# Changing a minibinder against HypA

The target is the hydrogenase maturation nickel metallochaperone HypA from Eggerthellaceae.

Target sequence: MHEMALVHQVVDTVLEQVRGTDVAEVTAVHLTIGVGRDVIEDYMSGLFSFVARGTAAEHAQLVIRRVPYTVRCNQCGEIFPINVRDSSTWVCPQCEAVKDYRLFSGMEFMIDSISVSRRPVTLSA

Starting binder: DKITIPLFLKIGDKNGFITLKEFEEKIKGIKNIKKVEKDGKTFYIWKDKDSIAAFELVQKNDKVYPYLLSKEKYELIKSILQ

All structures and all shifts in binding described here are computed, not measured.

## F8L

The binder's Phe8, in strand 2, forms backbone hydrogen bonds with the target's Ile111 and Asp112 and rests against Asp112. With F8L, predicted affinity is far lower than that of the starting binder, which remains the working design. No reliable pose emerges. Leucine keeps the same backbone groups, so the loss probably reflects the missing ring.

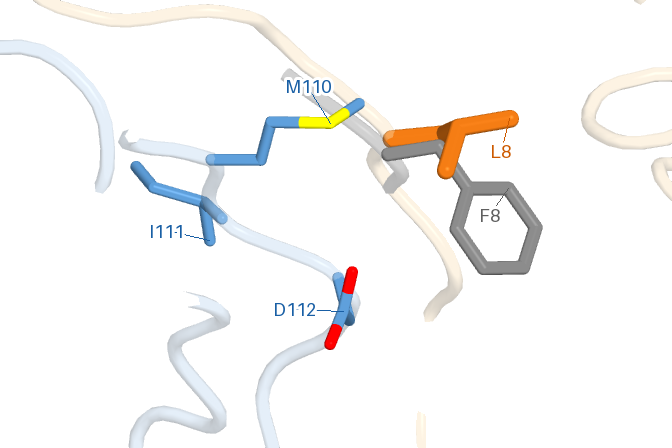
F8L beside the target's Met110, Ile111 and Asp112, with the old side chain gray, the new one orange and target residues blue. Here and below, any dashes link polar atoms that lie close in one sampled model; the text counts only contacts that most of the models share.

## E75L

The binder's Glu75, in helix 2, has no lasting target contact. E75L is predicted to be roughly neutral for binding and is not kept. Leucine finds no partner either, and a new contact between binder Lys71 and target Val121 brings no evident benefit.

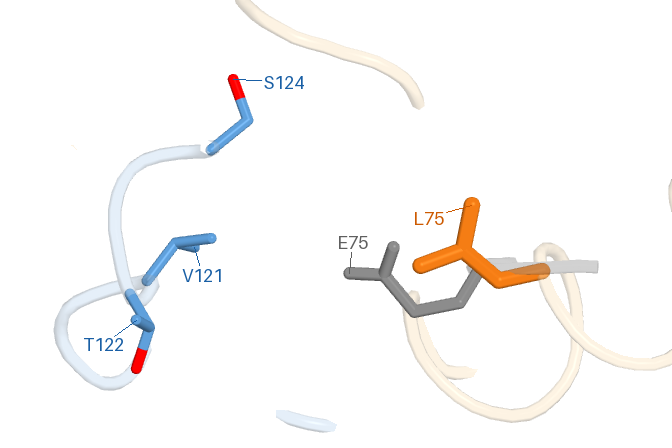
E75L with the target's Val121, Thr122 and Ser124.

## K71M

Lys71, also in the binder's helix 2, only grazes the target's Asp22. When K71M is modeled, the complex is about as stable as before, so lysine stays. Methionine lies against Asp22, but a nonpolar chain probably gains little beside a carboxylate.

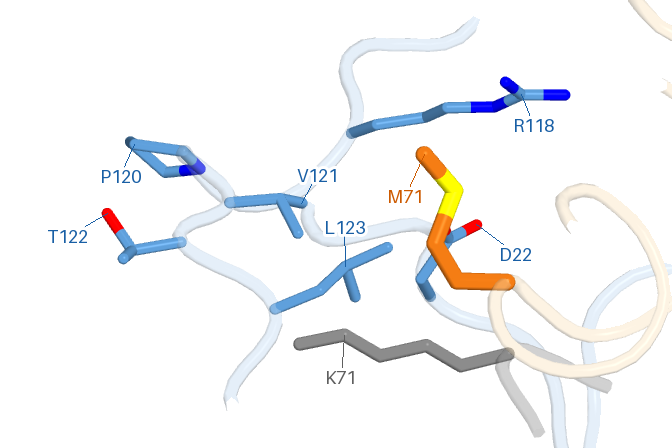
K71M near the target's Asp22, Arg118 and Val121.

## I11H

From a binder loop, Ile11 nestles against the target's Gln9, Val10, Thr13, Phe109 and Ile111, and pairs its backbone with Phe109. I11H lowers predicted affinity and is discarded. The binder's placement becomes uncertain, plausibly because a flat, polar ring suits this largely hydrophobic patch poorly.

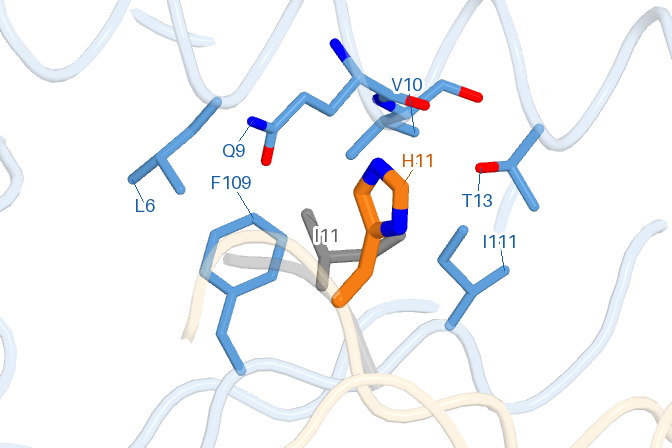
I11H among the target's Gln9, Val10, Thr13, Phe109 and Ile111.

## L7Y

The binder's loop residue Leu7 sits against the target's Gln17 and Ile114 and makes a backbone hydrogen bond to Asp112. L7Y renders the binder far weaker in prediction, and leucine is retained. No dependable complex forms in the model. Tyrosine may be too bulky for this space between the target's helix and strand.

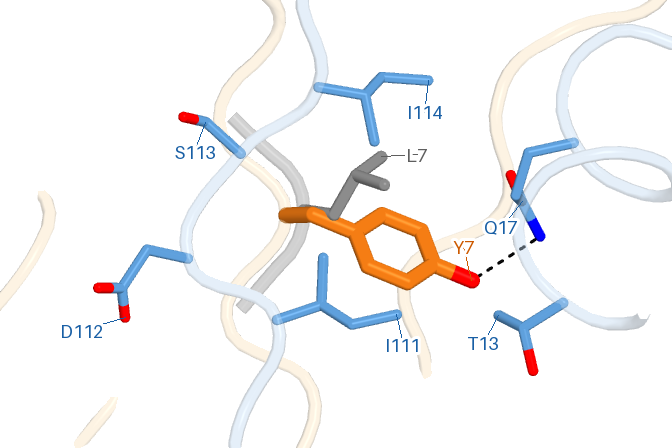
L7Y with the target's Gln17, Asp112 and Ile114.

## L68G

Leu68, in the binder's strand 6, leans on the target's Thr21. The L68G variant's predicted affinity is lower than the working design's, so it is dropped. Its pose is unresolved. Glycine removes the contacting side chain and may also loosen the strand.

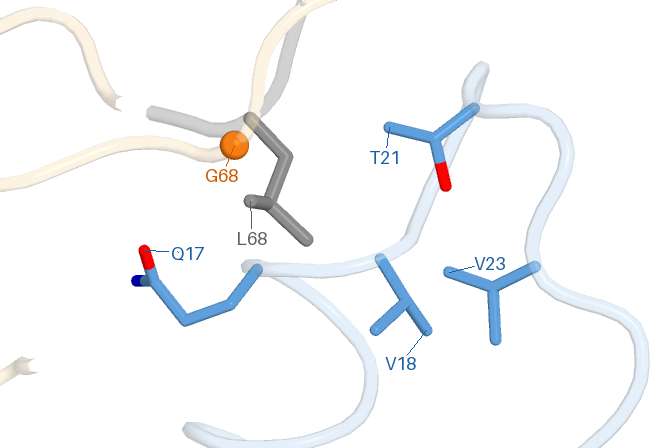
L68G near the target's Gln17, Val18 and Thr21.

## L69E

The binder's Leu69 lies in a loop with no persistent target contact. L69E is predicted to be detrimental to binding and is set aside. The model cannot place this variant with confidence. Target contacts do not explain why, though the new charge might disturb the binder's own packing.

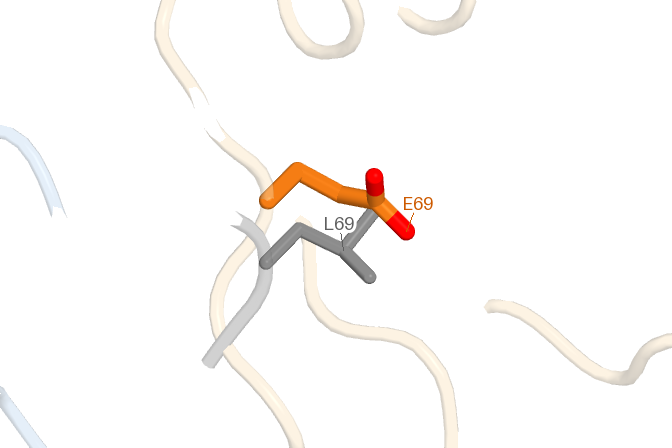
L69E, with no target residue close enough to show.

## K41L

Lys41, in the binder's strand 4, also lacks a steady partner on the target. When K41L is modeled, the complex is destabilized, and the working design stands. No clear pose results, and the contacts offer no explanation.

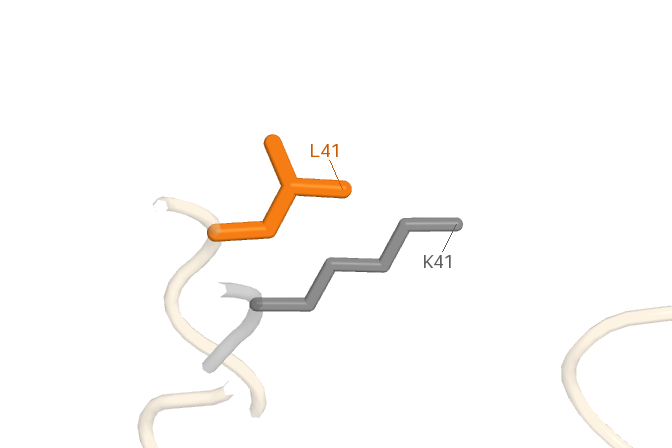
K41L, with no target residue near enough to draw.

## G12R

The binder's Gly12, in a loop, hydrogen-bonds through its backbone to the target's Gln9. G12R reduces the computed affinity and is not carried forward. The binding arrangement becomes doubtful. Arginine may crowd the target's helix or disfavor a backbone bend that glycine adopts easily.

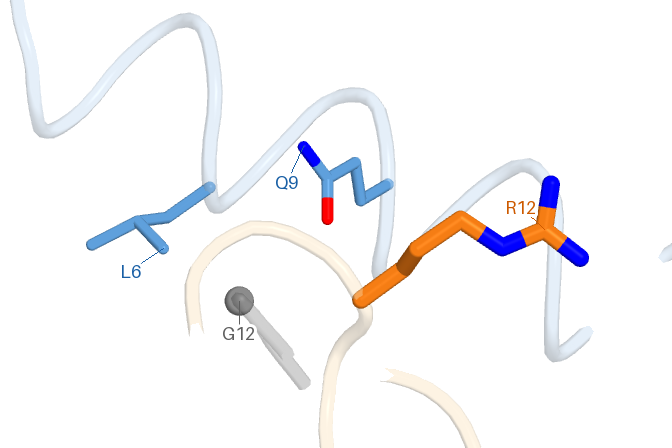
G12R beside the target's Leu6 and Gln9.

## K71Y

This change returns to binder Lys71 and its faint contact with target Asp22. K71Y makes the binder less potent in prediction, so lysine again stays. No trustworthy pose is found. Since methionine is tolerated, the trouble is more likely the rigid ring than the lost charge.

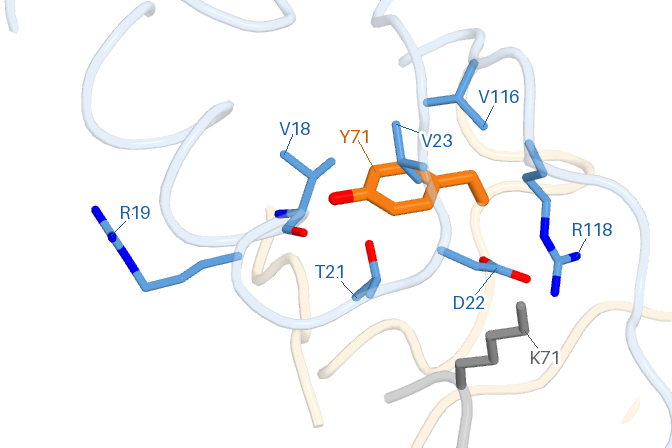
K71Y laid onto the earlier design's pose, near the target's Thr21, Asp22 and Arg118.

## F8R

Here arginine replaces binder Phe8, which lies along the target's Ile111 and Asp112. The F8R variant's predicted affinity is far below the working design's, and it is rejected. A salt bridge to Asp112 might seem possible, but no convincing complex appears. A positive charge apparently cannot stand in for the ring.

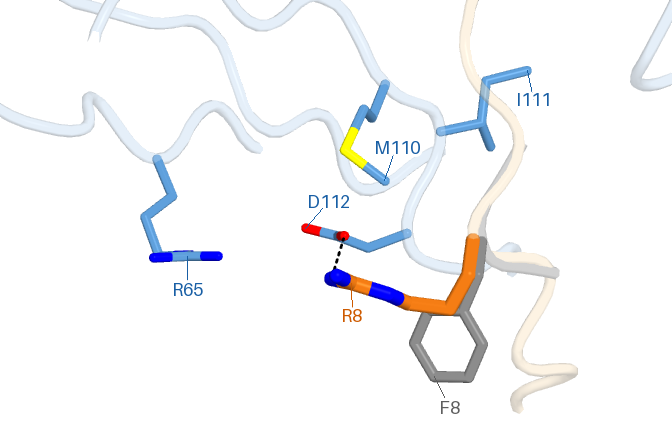
F8R with the target's Arg65, Met110, Ile111 and Asp112.

## F8T

Threonine now takes the place of binder Phe8, opposite the same two target residues. F8T is predicted to be highly detrimental, and phenylalanine stays. The pose is again uncertain, although threonine generally favors strands. Together with leucine and arginine, this suggests that the aromatic ring itself matters, perhaps in holding the binder's strand in place.

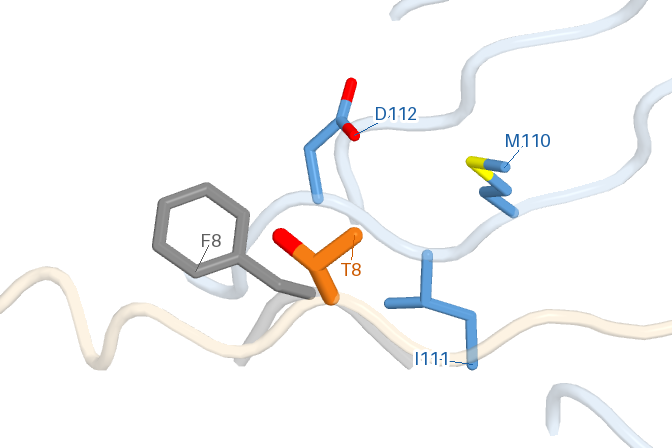
F8T beside the target's Met110, Ile111 and Asp112.

## I5G

Ile5, in the binder's strand 1, pairs its backbone with the target's Ile114 and presses against Ile114 and Val116. When I5G is modeled, the complex is greatly destabilized, so the change is left behind. The binder has no well-defined placement. Glycine probably costs both hydrophobic contact and the stiffness that supports strand pairing.

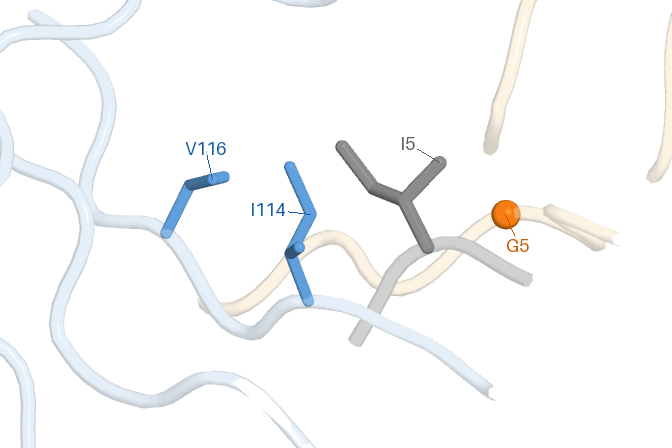
I5G opposite the target's Ile114 and Val116.

## E75Y

Tyrosine replaces binder Glu75, which has no regular target partner. E75Y leaves predicted affinity about unchanged and is not adopted. Tyrosine makes no lasting contact, while binder Lys71 again meets target Val121. Position 75 seems to contribute little to the interface.

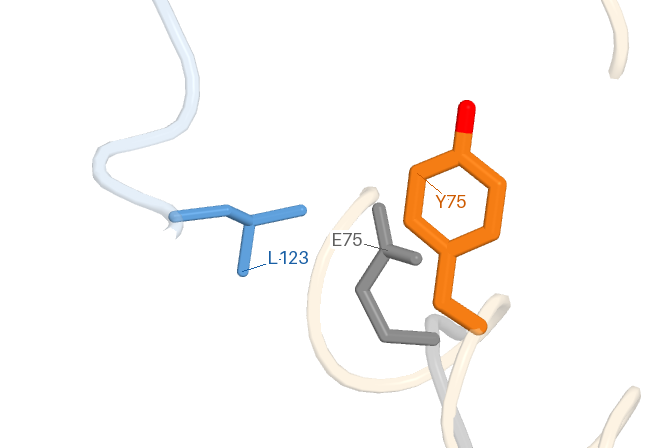
E75Y near the target's Leu123, with the old binder laid onto the new pose.

## Y65R

The binder's Tyr65, in strand 6, makes no sustained target contact. Y65R renders the binder far more potent in prediction, and this variant becomes the working design.

The new arginine forms a salt bridge with the target's Glu16. Binder Leu68 gains a backbone hydrogen bond to target Gln17 and leaves Thr21, while binder Lys10 loses contact with target Met110. A long, positive side chain suits the acidic Glu16, and the accompanying shifts may also contribute.

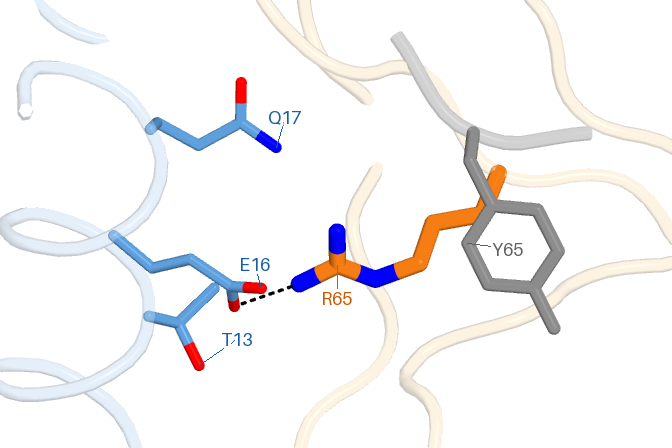
Y65R with the target's Thr13, Glu16 and Gln17.

## L68M

In the new working design, binder Leu68 both hydrogen-bonds to and rests on the target's Gln17. The L68M variant's predicted affinity is lower, so leucine remains. Methionine keeps both interactions, leaving the loss unexplained by contacts. Given the earlier glycine result, leucine's branched shape may simply fit best.

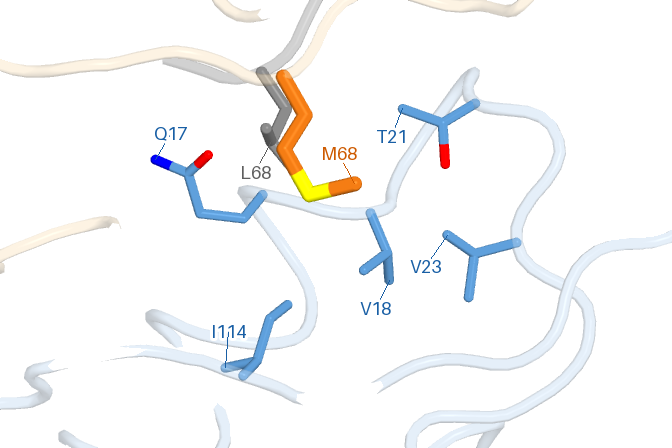
L68M near the target's Gln17, Val18 and Thr21.

## Y67M

Tyr67, in the binder's strand 6, brushes the target's Glu16 and Gln17. Y67M is predicted to harm binding and is not kept. Methionine retains only a faint touch on Gln17. So small a difference explains little, though the ring may help brace this strand.

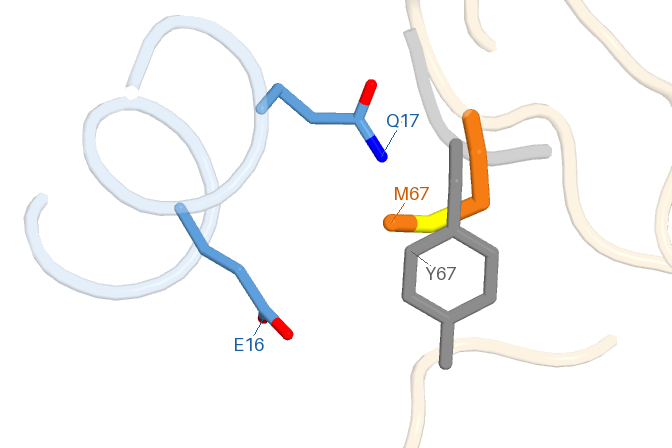
Y67M beside the target's Glu16 and Gln17.

## A54V

Ala54, in the binder's strand 5, has no consistent target contact. When A54V is modeled, the complex is stabilized, and the change joins Y65R in the working design.

Valine does not engage the target either, but contacts shift elsewhere. Binder Leu7 now reaches target Ile111, and binder Lys26 forms a salt bridge with target Asp112, though it also nears the like-charged target Arg65. Binder Asp1 and Ile52 lose backbone hydrogen bonds to target Arg118, and the salt bridge from binder Arg65 to target Glu16 disappears. The benefit is probably indirect: valine favors strands and may adjust how the binder's sheet sits.

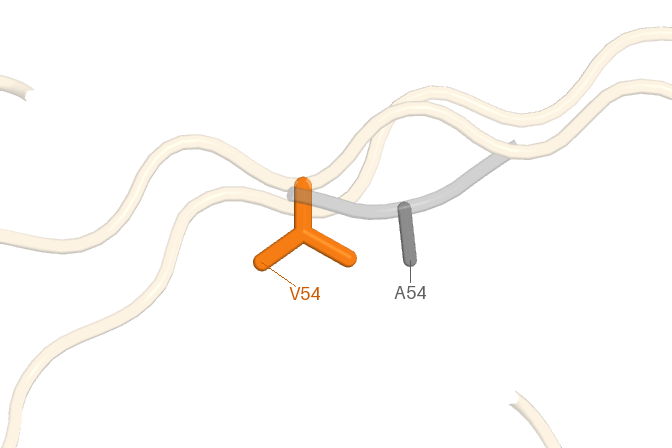
A54V with the old binder laid onto the new pose and no target residue close enough to show.

## The resulting design

The best design overall is Y65R/A54V. It is predicted to bind far better than the starting binder, with a confidently modeled interface.

Final sequence: DKITIPLFLKIGDKNGFITLKEFEEKIKGIKNIKKVEKDGKTFYIWKDKDSIAVFELVQKNDKVRPYLLSKEKYELIKSILQ

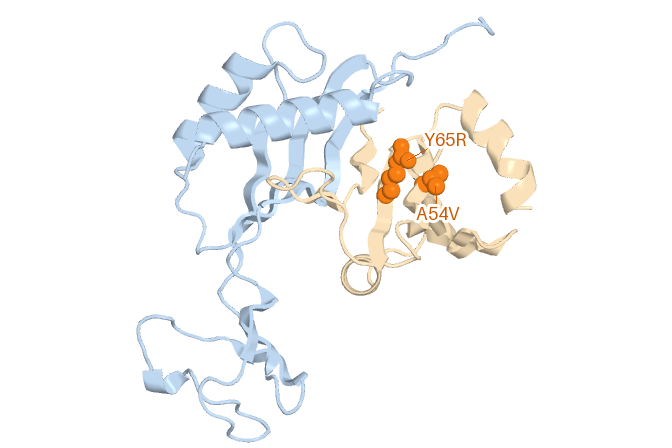
The whole final complex, with the target pale blue, the binder pale orange and the side chains changed by Y65R/A54V as orange spheres.

## What HypA wants from a binder

The predictions favor a binder that pairs along the target's strand from Phe109 to Val116, using the backbones of binder residues 3, 5, 7, 8, 9 and 11. On that stretch they favor a branched hydrophobic side chain at 5, leucine at 7, an aromatic ring at 8 and isoleucine at 11, against the patch around target Val10, Phe109 and Ile111. Glycine is preferred to arginine at binder position 12, beside target Gln9.

Near the target's Glu16 and Gln17, the preferred binder residues are Arg65, Tyr67 and Leu68. Arginine gives the largest predicted gain, but its salt bridge is absent from the final model, so that pairing may not be the whole reason. Valine at binder position 54 appears to help indirectly.

The predictions argue against glycine at binder positions 5 and 68, tyrosine at 7 or 71, histidine at 11 and losing the ring at 8. Position 75 tolerates both changes tried, but L69E and K41L show that a residue without target contacts is not necessarily free to change.